# Editing a nanobody against YchF

The target is the ribosome-binding ATPase YchF from Salmonella enterica.

Target sequence, possibly a single domain: MRTFFTAGSDEDRAWTFHAGYKAPQAAGVIHTDFEKGFIKAEVYNCEDLFLYKTEQKVKEAGKLRMEGKEYVVQDGDIMHFRFNV

Starting nanobody, numbered sequentially like the target: DVQLVESGGGLVQPGGSLRLSCAYSGSSVRLAIADWYRQAPGKERELVAGIKTDLRTGADSTNYADSVKGRFTISRDSAKNTVYLQMNSLKPEDTAVYYCNALLFRGRTLSNYWGQGTQVTVSS

Predicted structure:
Amino acid sequence: MRTFFTAGSDEDRAWTFHAGYKAPQAAGVIHTDFEKGFIKAEVYNCEDLFLYKTEQKVKEAGKLRMEGKEYVVQDGDIMHFRFNV
Amino acid sequence: DVQLVESGGGLVQPGGSLRLSCAYSGSSVRLAIADWYRQAPGKERELVAGIKTDLRTGADSTNYADSVKGRFTISRDSAKNTVYLQMNSLKPEDTAVYYCNALLFRGRTLSNYWGQGTQVTVSS
């Protein structure tokens, strides 16, 4: 079992998923409606957040990525999801 | 920007009741999921109650930790942008800091928010 995070305010929220899940499947862990409604996600990893200290500095370092439906979610990923809702 | 503000905590005797509120603010936000967590001293944060909105119908579904079923009720008022936790038949073991967590849409983007917490103390 692995962990991804939904990003937001000062503290993220952890979600447990199985290795090999793609981004829509990971979104479905949050809410069953979210798998079908997935559009894309901005993704970075907690290891990069630890190194660069803030989301803005992670972005400036080029580690914040836009990922689509085929992206395989990695352990420690921090994700800003977008949905067709 | 979006803010979550908990209120309604306090000191209450065993058997008493409290209603916690979690008000969320921000332009054009819609609630997708809200959860109440609690954390007692020296313990891990635990899920107490959750509410999810079906995006097609607008209907809510709820879930509760076994330790609070029949005593606590989660609800929401979308007109007031507020999620509630009604806590009845309170016990000393319910003593904890209660945190609101919300996943909110701003447009198509889902974002995660936590409140600062509100203390509930159940003591004679």
């Amino acid at each position: 079992m692995r962990t991804f995070f939904t990003a937001g305010s000062d503290e993220d929220r952890a979600w447990t998923f199985h290795a090999g899940y793609k981004a829509p499947q990971a979104a479905g862990v949050i809410h069953t409606d979210f798998e079908k409604g997935f559009i894309k996600a901005e993704v970075y990893n907690c290891e990069d957040l630890f190194l660069y200290k803030t989301e803005q500095k992670v972005k400036e370092a080029g580690k914040l990525r836009m990922e689509g439906k085929e992206y395989v979610v990695q352990d420690g990923d921090i994700m800003h999801f977008r949905f067709n809702v | 920007d979006v803010q979550l503000v908990e209120s309604g905590g306090g000191l209450v005797q065993p058997g008493g009741s409290l209603r916690l509120s979690c008000a969320y603010s921000g332009s054009s936000v819609r609630l997708a999921i809200a959860d109440w967590y609690r954390q007692a001293p020296g313990k891990e944060r635990e899920l107490v109650a959750g509410i999810k909105t079906d995006l097609r119908t607008g209907a809510d579904s709820t879930n509760y930790a076994d330790s609070v079923k029949g005593r606590f009720t989660i609800s929401r008022d979308s007109a007031k942008n507020t999620v509630y936790l009604q806590m009845n038949s309170l016990k000393p073991e319910d003593t904890a800091v209660y945190y609101c967590n919300a996943l909110l849409f701003r447009g198509r983007t889902l974002s995660n928010y936590w409140g600062q917490g509100t203390q509930v103390t159940v003591s004679s």

All structures and binding outcomes here are computed predictions, and none comes from an experiment.

## Thr53Ile + Leu103Gln

What happens when the binder's CDR2 loop trades threonine for isoleucine and its CDR3 trades leucine for glutamine? The mutant ranks higher and becomes the baseline. Ile53 keeps the backbone hydrogen bond to target His31. Gln103 rests against target Trp15, as leucine does, and adds a hydrogen bond to target Thr6. Binder Asn112 and Tyr113 also gain packing. The new bond may help, but neither edit is tested alone.

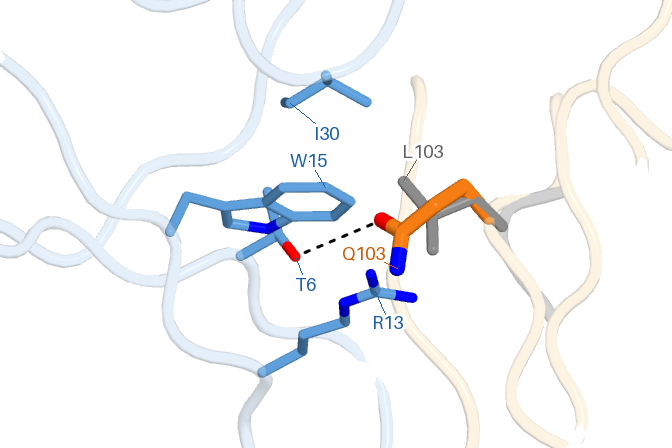
Leu103Gln, with the old side chain gray, the new one orange, and target Thr6, Arg13, Trp15 and Ile30 blue. In every panel, a dashed line is a polar contact in that particular model; a bond that most other predictions lack is treated as absent in the text.

## Ile33Asn + Leu55Pro

How do asparagine in CDR1 and proline in CDR2 fare? Predicted binding is greatly reduced. In the baseline, Ile33 lies against target Ile30 and His31, while Leu55 contacts target Phe34 and forms a backbone hydrogen bond to Asp33. The mutant cannot be placed reliably, so lost hydrophobic contact and a proline-constrained backbone are only possible explanations.

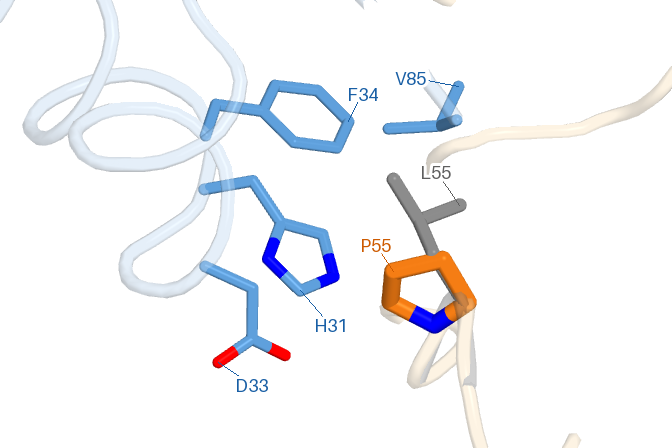
Leu55Pro beside target His31, Asp33, Phe34 and Val85.

## Ala32Phe

What does an aromatic ring do at this CDR1 position? The mutant ranks lower and has no dependable pose. Ala32 only grazes target His31 and Phe34, and the space around it may be too small for phenylalanine.

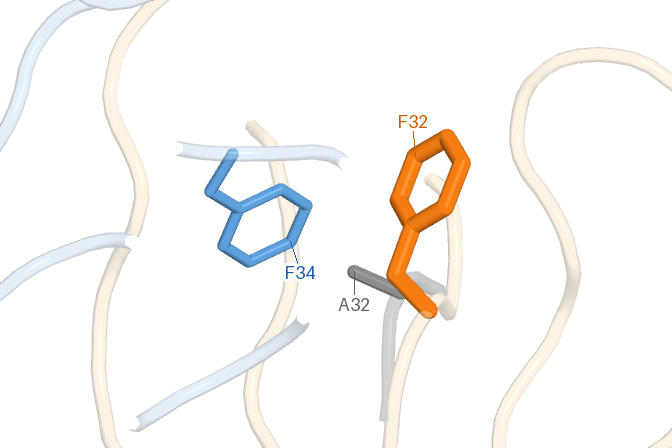
Ala32Phe beside target Phe34.

## Asn101Leu

Can leucine stand in for a similarly sized asparagine in CDR3? This mutant is predicted to bind far worse, with its placement uncertain. Asn101 hydrogen-bonds to target Arg13. Leucine's side chain cannot, which probably deprives that charged group of a polar partner.

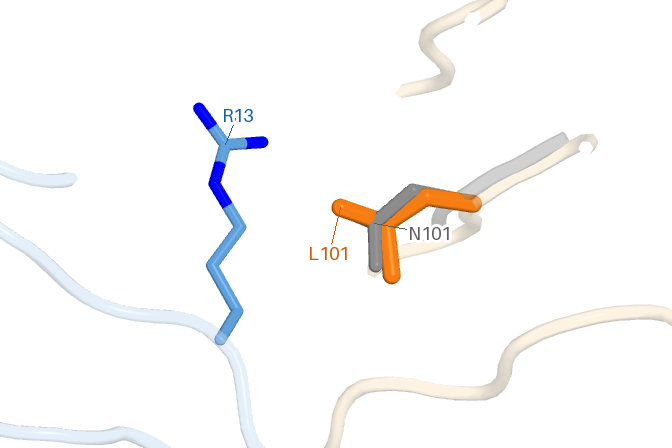
Asn101Leu beside target Arg13.

## Ile33Val + Lys52Arg

What follows from trimming a CDR1 side chain and exchanging basic residues in CDR2? Predicted binding is improved, and both edits join the baseline. Val33 retains contact with target His31 but gives up Ile30. Where lysine merely brushes those two residues, Arg52 leans on His31 and hydrogen-bonds to the Ile30 backbone. These gains plausibly outweigh its nearness to the positive target Arg13.

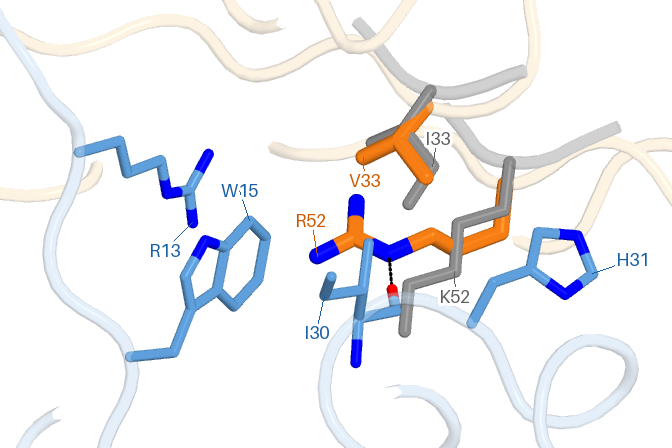
Ile33Val + Lys52Arg with target Arg13, Trp15, Ile30 and His31.

## Asp35Trp + Thr109Trp

How does the binder respond to tryptophans in CDR1 and CDR3? It ranks far lower, and no reliable complex emerges. Asp35 forms a salt bridge with target Arg13, whereas Thr109 scarcely reaches target Phe81 and Arg82. Losing the bridge is a likely cost, though either bulky ring could also crowd the interface.

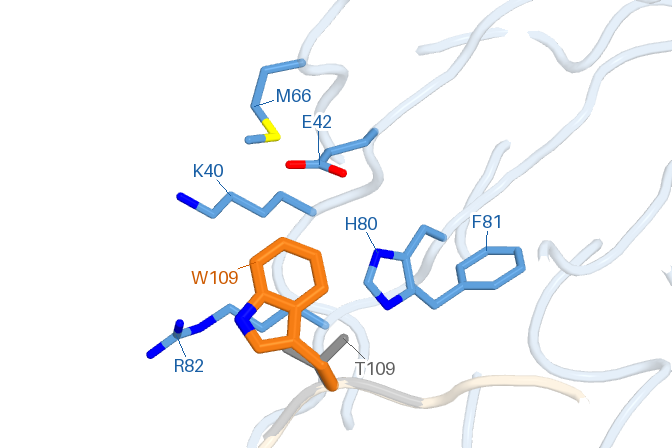
Thr109Trp with nearby target residues, including His80, Phe81 and Arg82.

## Leu55Phe

Does a larger hydrophobic residue in CDR2 make a difference? Predicted binding is essentially unchanged, so Leu55 stays. Phenylalanine preserves leucine's contacts with target Asp33 and Phe34 and adds His31 and Val85. Touching more of the target does not necessarily raise a design's rank.

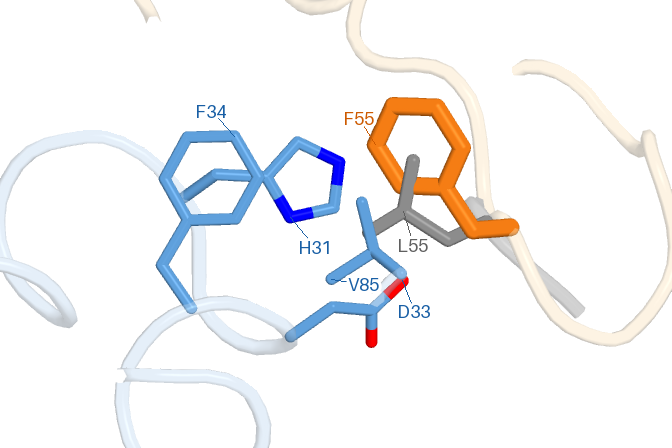
Leu55Phe among target His31, Asp33, Phe34 and Val85.

## Arg108Trp

What if tryptophan replaces this CDR3 arginine? The edit is expected to reduce affinity sharply. Yet Trp108 keeps both the backbone hydrogen bond and the packing with target Phe83, and also reaches target Asn84. The contacts do not explain the drop.

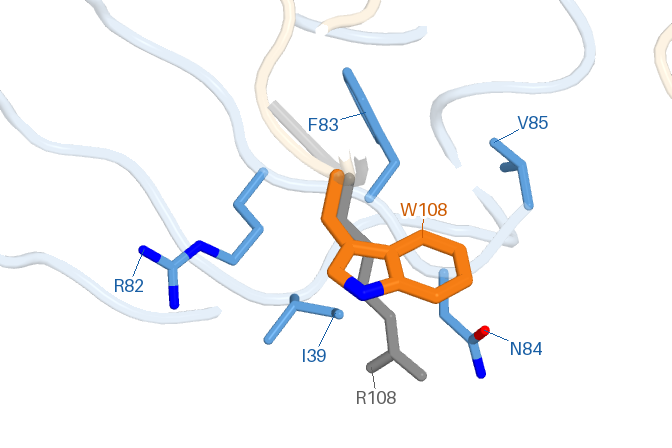
Arg108Trp with target Ile39, Arg82, Phe83, Asn84 and Val85.

## Phe105Pro

How does proline compare with phenylalanine in CDR3? It ranks lower. Phe105 nestles against target Phe34, Phe83 and Val85, while Pro105 makes no lasting target contact. Neighboring contacts shift too, with both gains and losses. This hydrophobic patch seems to favor the aromatic ring, although proline may also reshape the loop.

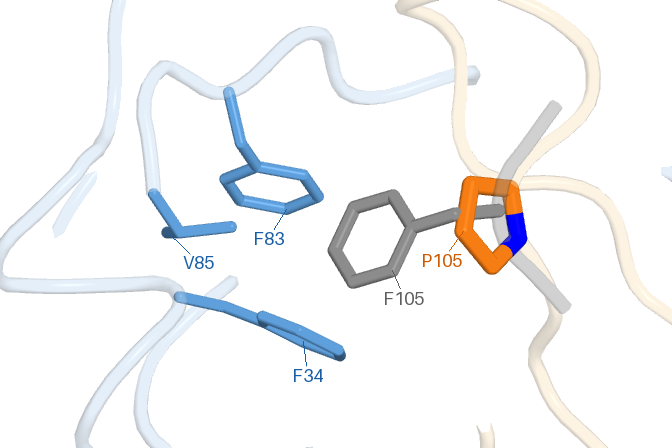
Phe105Pro facing target Phe34, Phe83 and Val85.

## Val33Ile + Gly58Arg

What comes of restoring isoleucine in CDR1 while adding arginine to CDR2? The mutant is predicted to bind worse. Ile33 regains contact with target Ile30, but binder Arg52 loses its hydrogen bond to that residue's backbone. Neither Gly58 nor Arg58 steadily engages the target. Ile33 and Arg52 may compete for space, though an effect of replacing the flexible glycine cannot be excluded.

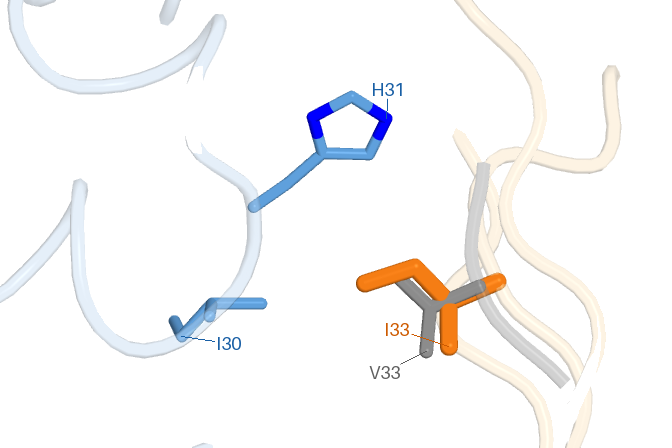
Val33Ile beside target Ile30 and His31.

## Arg108Phe + Asn112His

Do two ring-bearing side chains suit these CDR3 positions? Predicted binding is greatly reduced, and the pose is unresolved. In the baseline, Arg108 pairs with the backbone of target Phe83, while Asn112 hydrogen-bonds to target Ala7, Ser9 and Glu11. Histidine may fit that loop poorly, but the earlier result for Arg108Trp makes the other edit suspect too.

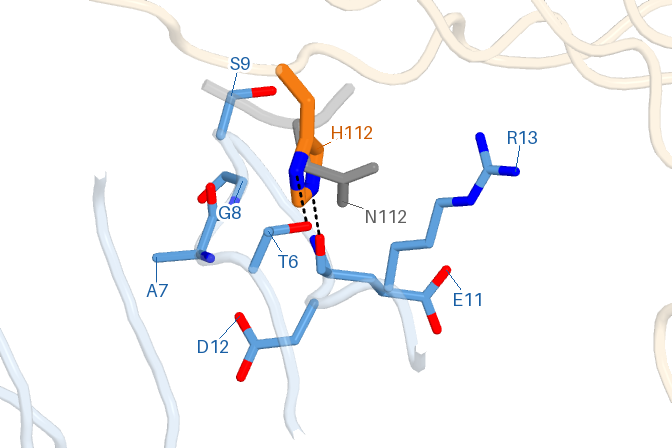
Asn112His along the target stretch from Thr6 to Arg13.

## Asp54Lys

What does reversing a charge in CDR2 do? It is expected to enhance affinity, and Lys54 enters the baseline. Asp54 sits close to another negative residue, target Asp33. Lysine only skims target His31, Thr32 and Asp33, so the benefit probably comes from relieving repulsion.

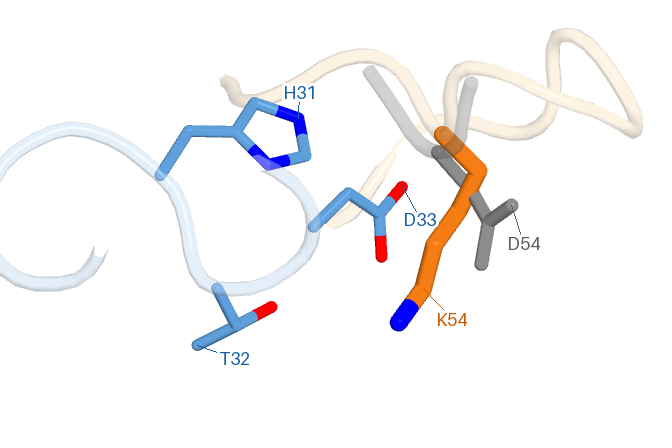
Asp54Lys near target His31, Thr32 and Asp33.

## Ser111Tyr

How does tyrosine fare in place of a small CDR3 serine? The mutant ranks far higher and becomes the baseline. Serine hardly meets target Ala7 and Gly8, whereas tyrosine lies against Gly8 and His80. Binder Thr109 now contacts His80 as well. The ring appears to fill unused space between a target loop and strand.

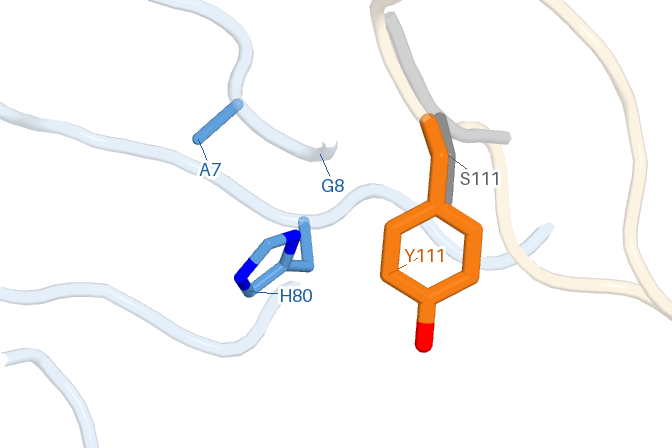
Ser111Tyr with target Ala7, Gly8 and His80.

## Ile53Leu

Does side-chain branching matter at this CDR2 position? Predicted binding is about the same, and the baseline keeps Ile53. Both residues hydrogen-bond to target His31 through the backbone, which may explain the tolerance, even though binder Leu55 loses contact with target Val85.

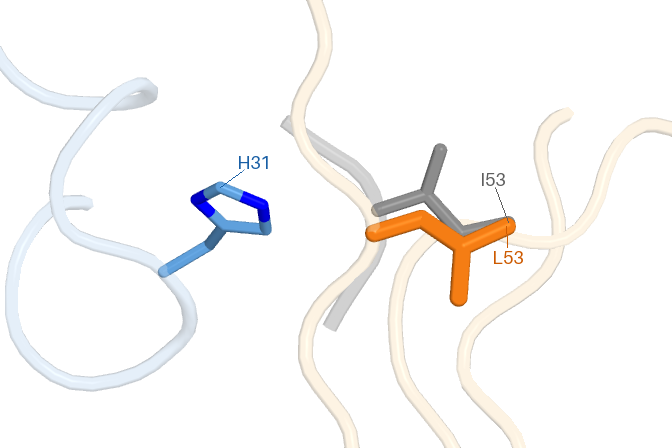
Ile53Leu beside target His31.

## Arg52Leu

What if this CDR2 arginine becomes an uncharged leucine? The mutant is predicted to bind far worse. Leucine still contacts target His31 and removes the like charge near target Arg13, but it forfeits the hydrogen bond to the backbone of target Ile30. That bond seems to matter more than the repulsion.

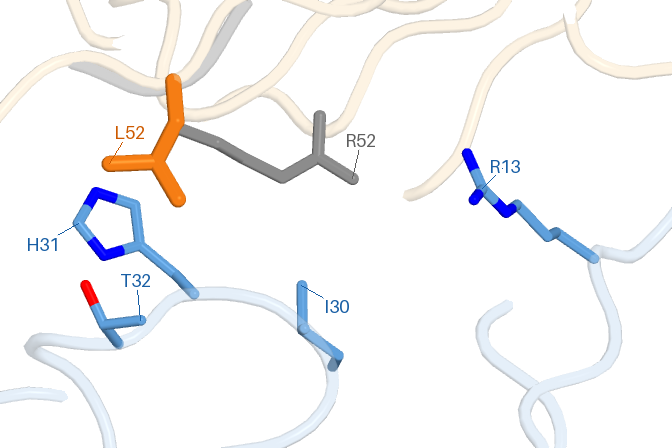
Arg52Leu with target Arg13, Ile30, His31 and Thr32.

## Arg30Ile + Asn101Tyr

How do isoleucine in CDR1 and tyrosine in CDR3 perform together? They rank far lower, with no trustworthy pose. Binder Arg30 has only glancing contact with target Val85, while Asn101 hydrogen-bonds to target Arg13. Disruption of that bond would agree with the Asn101Leu result, but this mutant cannot separate the two edits.

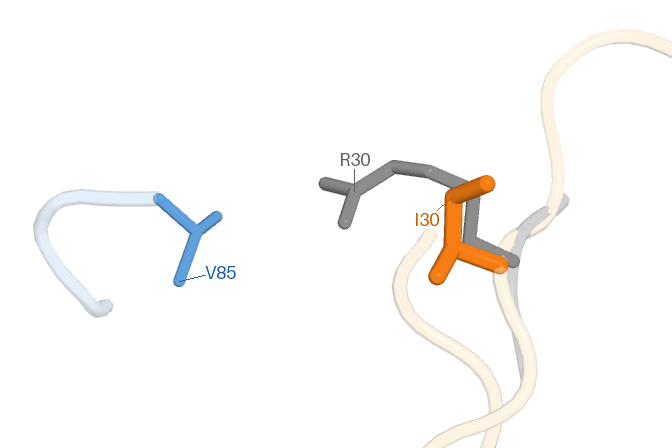
Arg30Ile laid onto the earlier design's pose, beside target Val85.

## What the target wants from a binder

The best design carries Ile33Val + Lys52Arg + Thr53Ile + Asp54Lys + Leu103Gln + Ser111Tyr and ranks far higher than the start, with a confidently predicted interface.

Its sequence is: DVQLVESGGGLVQPGGSLRLSCAYSGSSVRLAVADWYRQAPGKERELVAGIRIKLRTGADSTNYADSVKGRFTISRDSAKNTVYLQMNSLKPEDTAVYYCNAQLFRGRTLYNYWGQGTQVTVSS

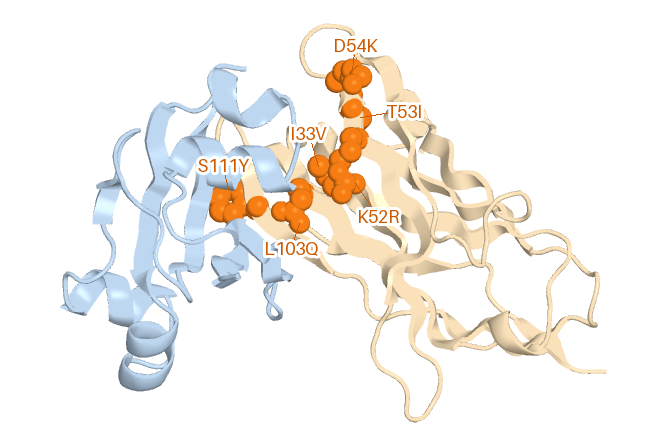
The final complex, with the target pale blue, the binder pale orange and side chains that differ from the start as orange spheres.

The predictions favor polar partners for the target's charges. Binder Asp35, Tyr37 and Asn101 surround target Arg13, and binder Arg45 forms a salt bridge with target Glu11.

In CDR3, they favor hydrophobic Phe105 and Leu110 against target Phe34 and Phe83, and aromatic Tyr111 against target Gly8 and His80. Binder Arg108, Leu110 and Asn112 pair backbone to backbone with the target, while Gln103 offers an amide to target Thr6.

Near target Ile30 to Asp33, the preferred binder combines a compact Val33 with a hydrogen-bonding Arg52, and has lysine instead of aspartate at 54. Isoleucine or leucine serves at 53, and leucine or phenylalanine at 55.

The predictions disfavor leucine at binder positions 52 and 101, phenylalanine at 32, proline at 105 and tryptophan at 108. Proline at 55 and rings at 35 or 112 also warrant caution, though that evidence comes only from paired edits.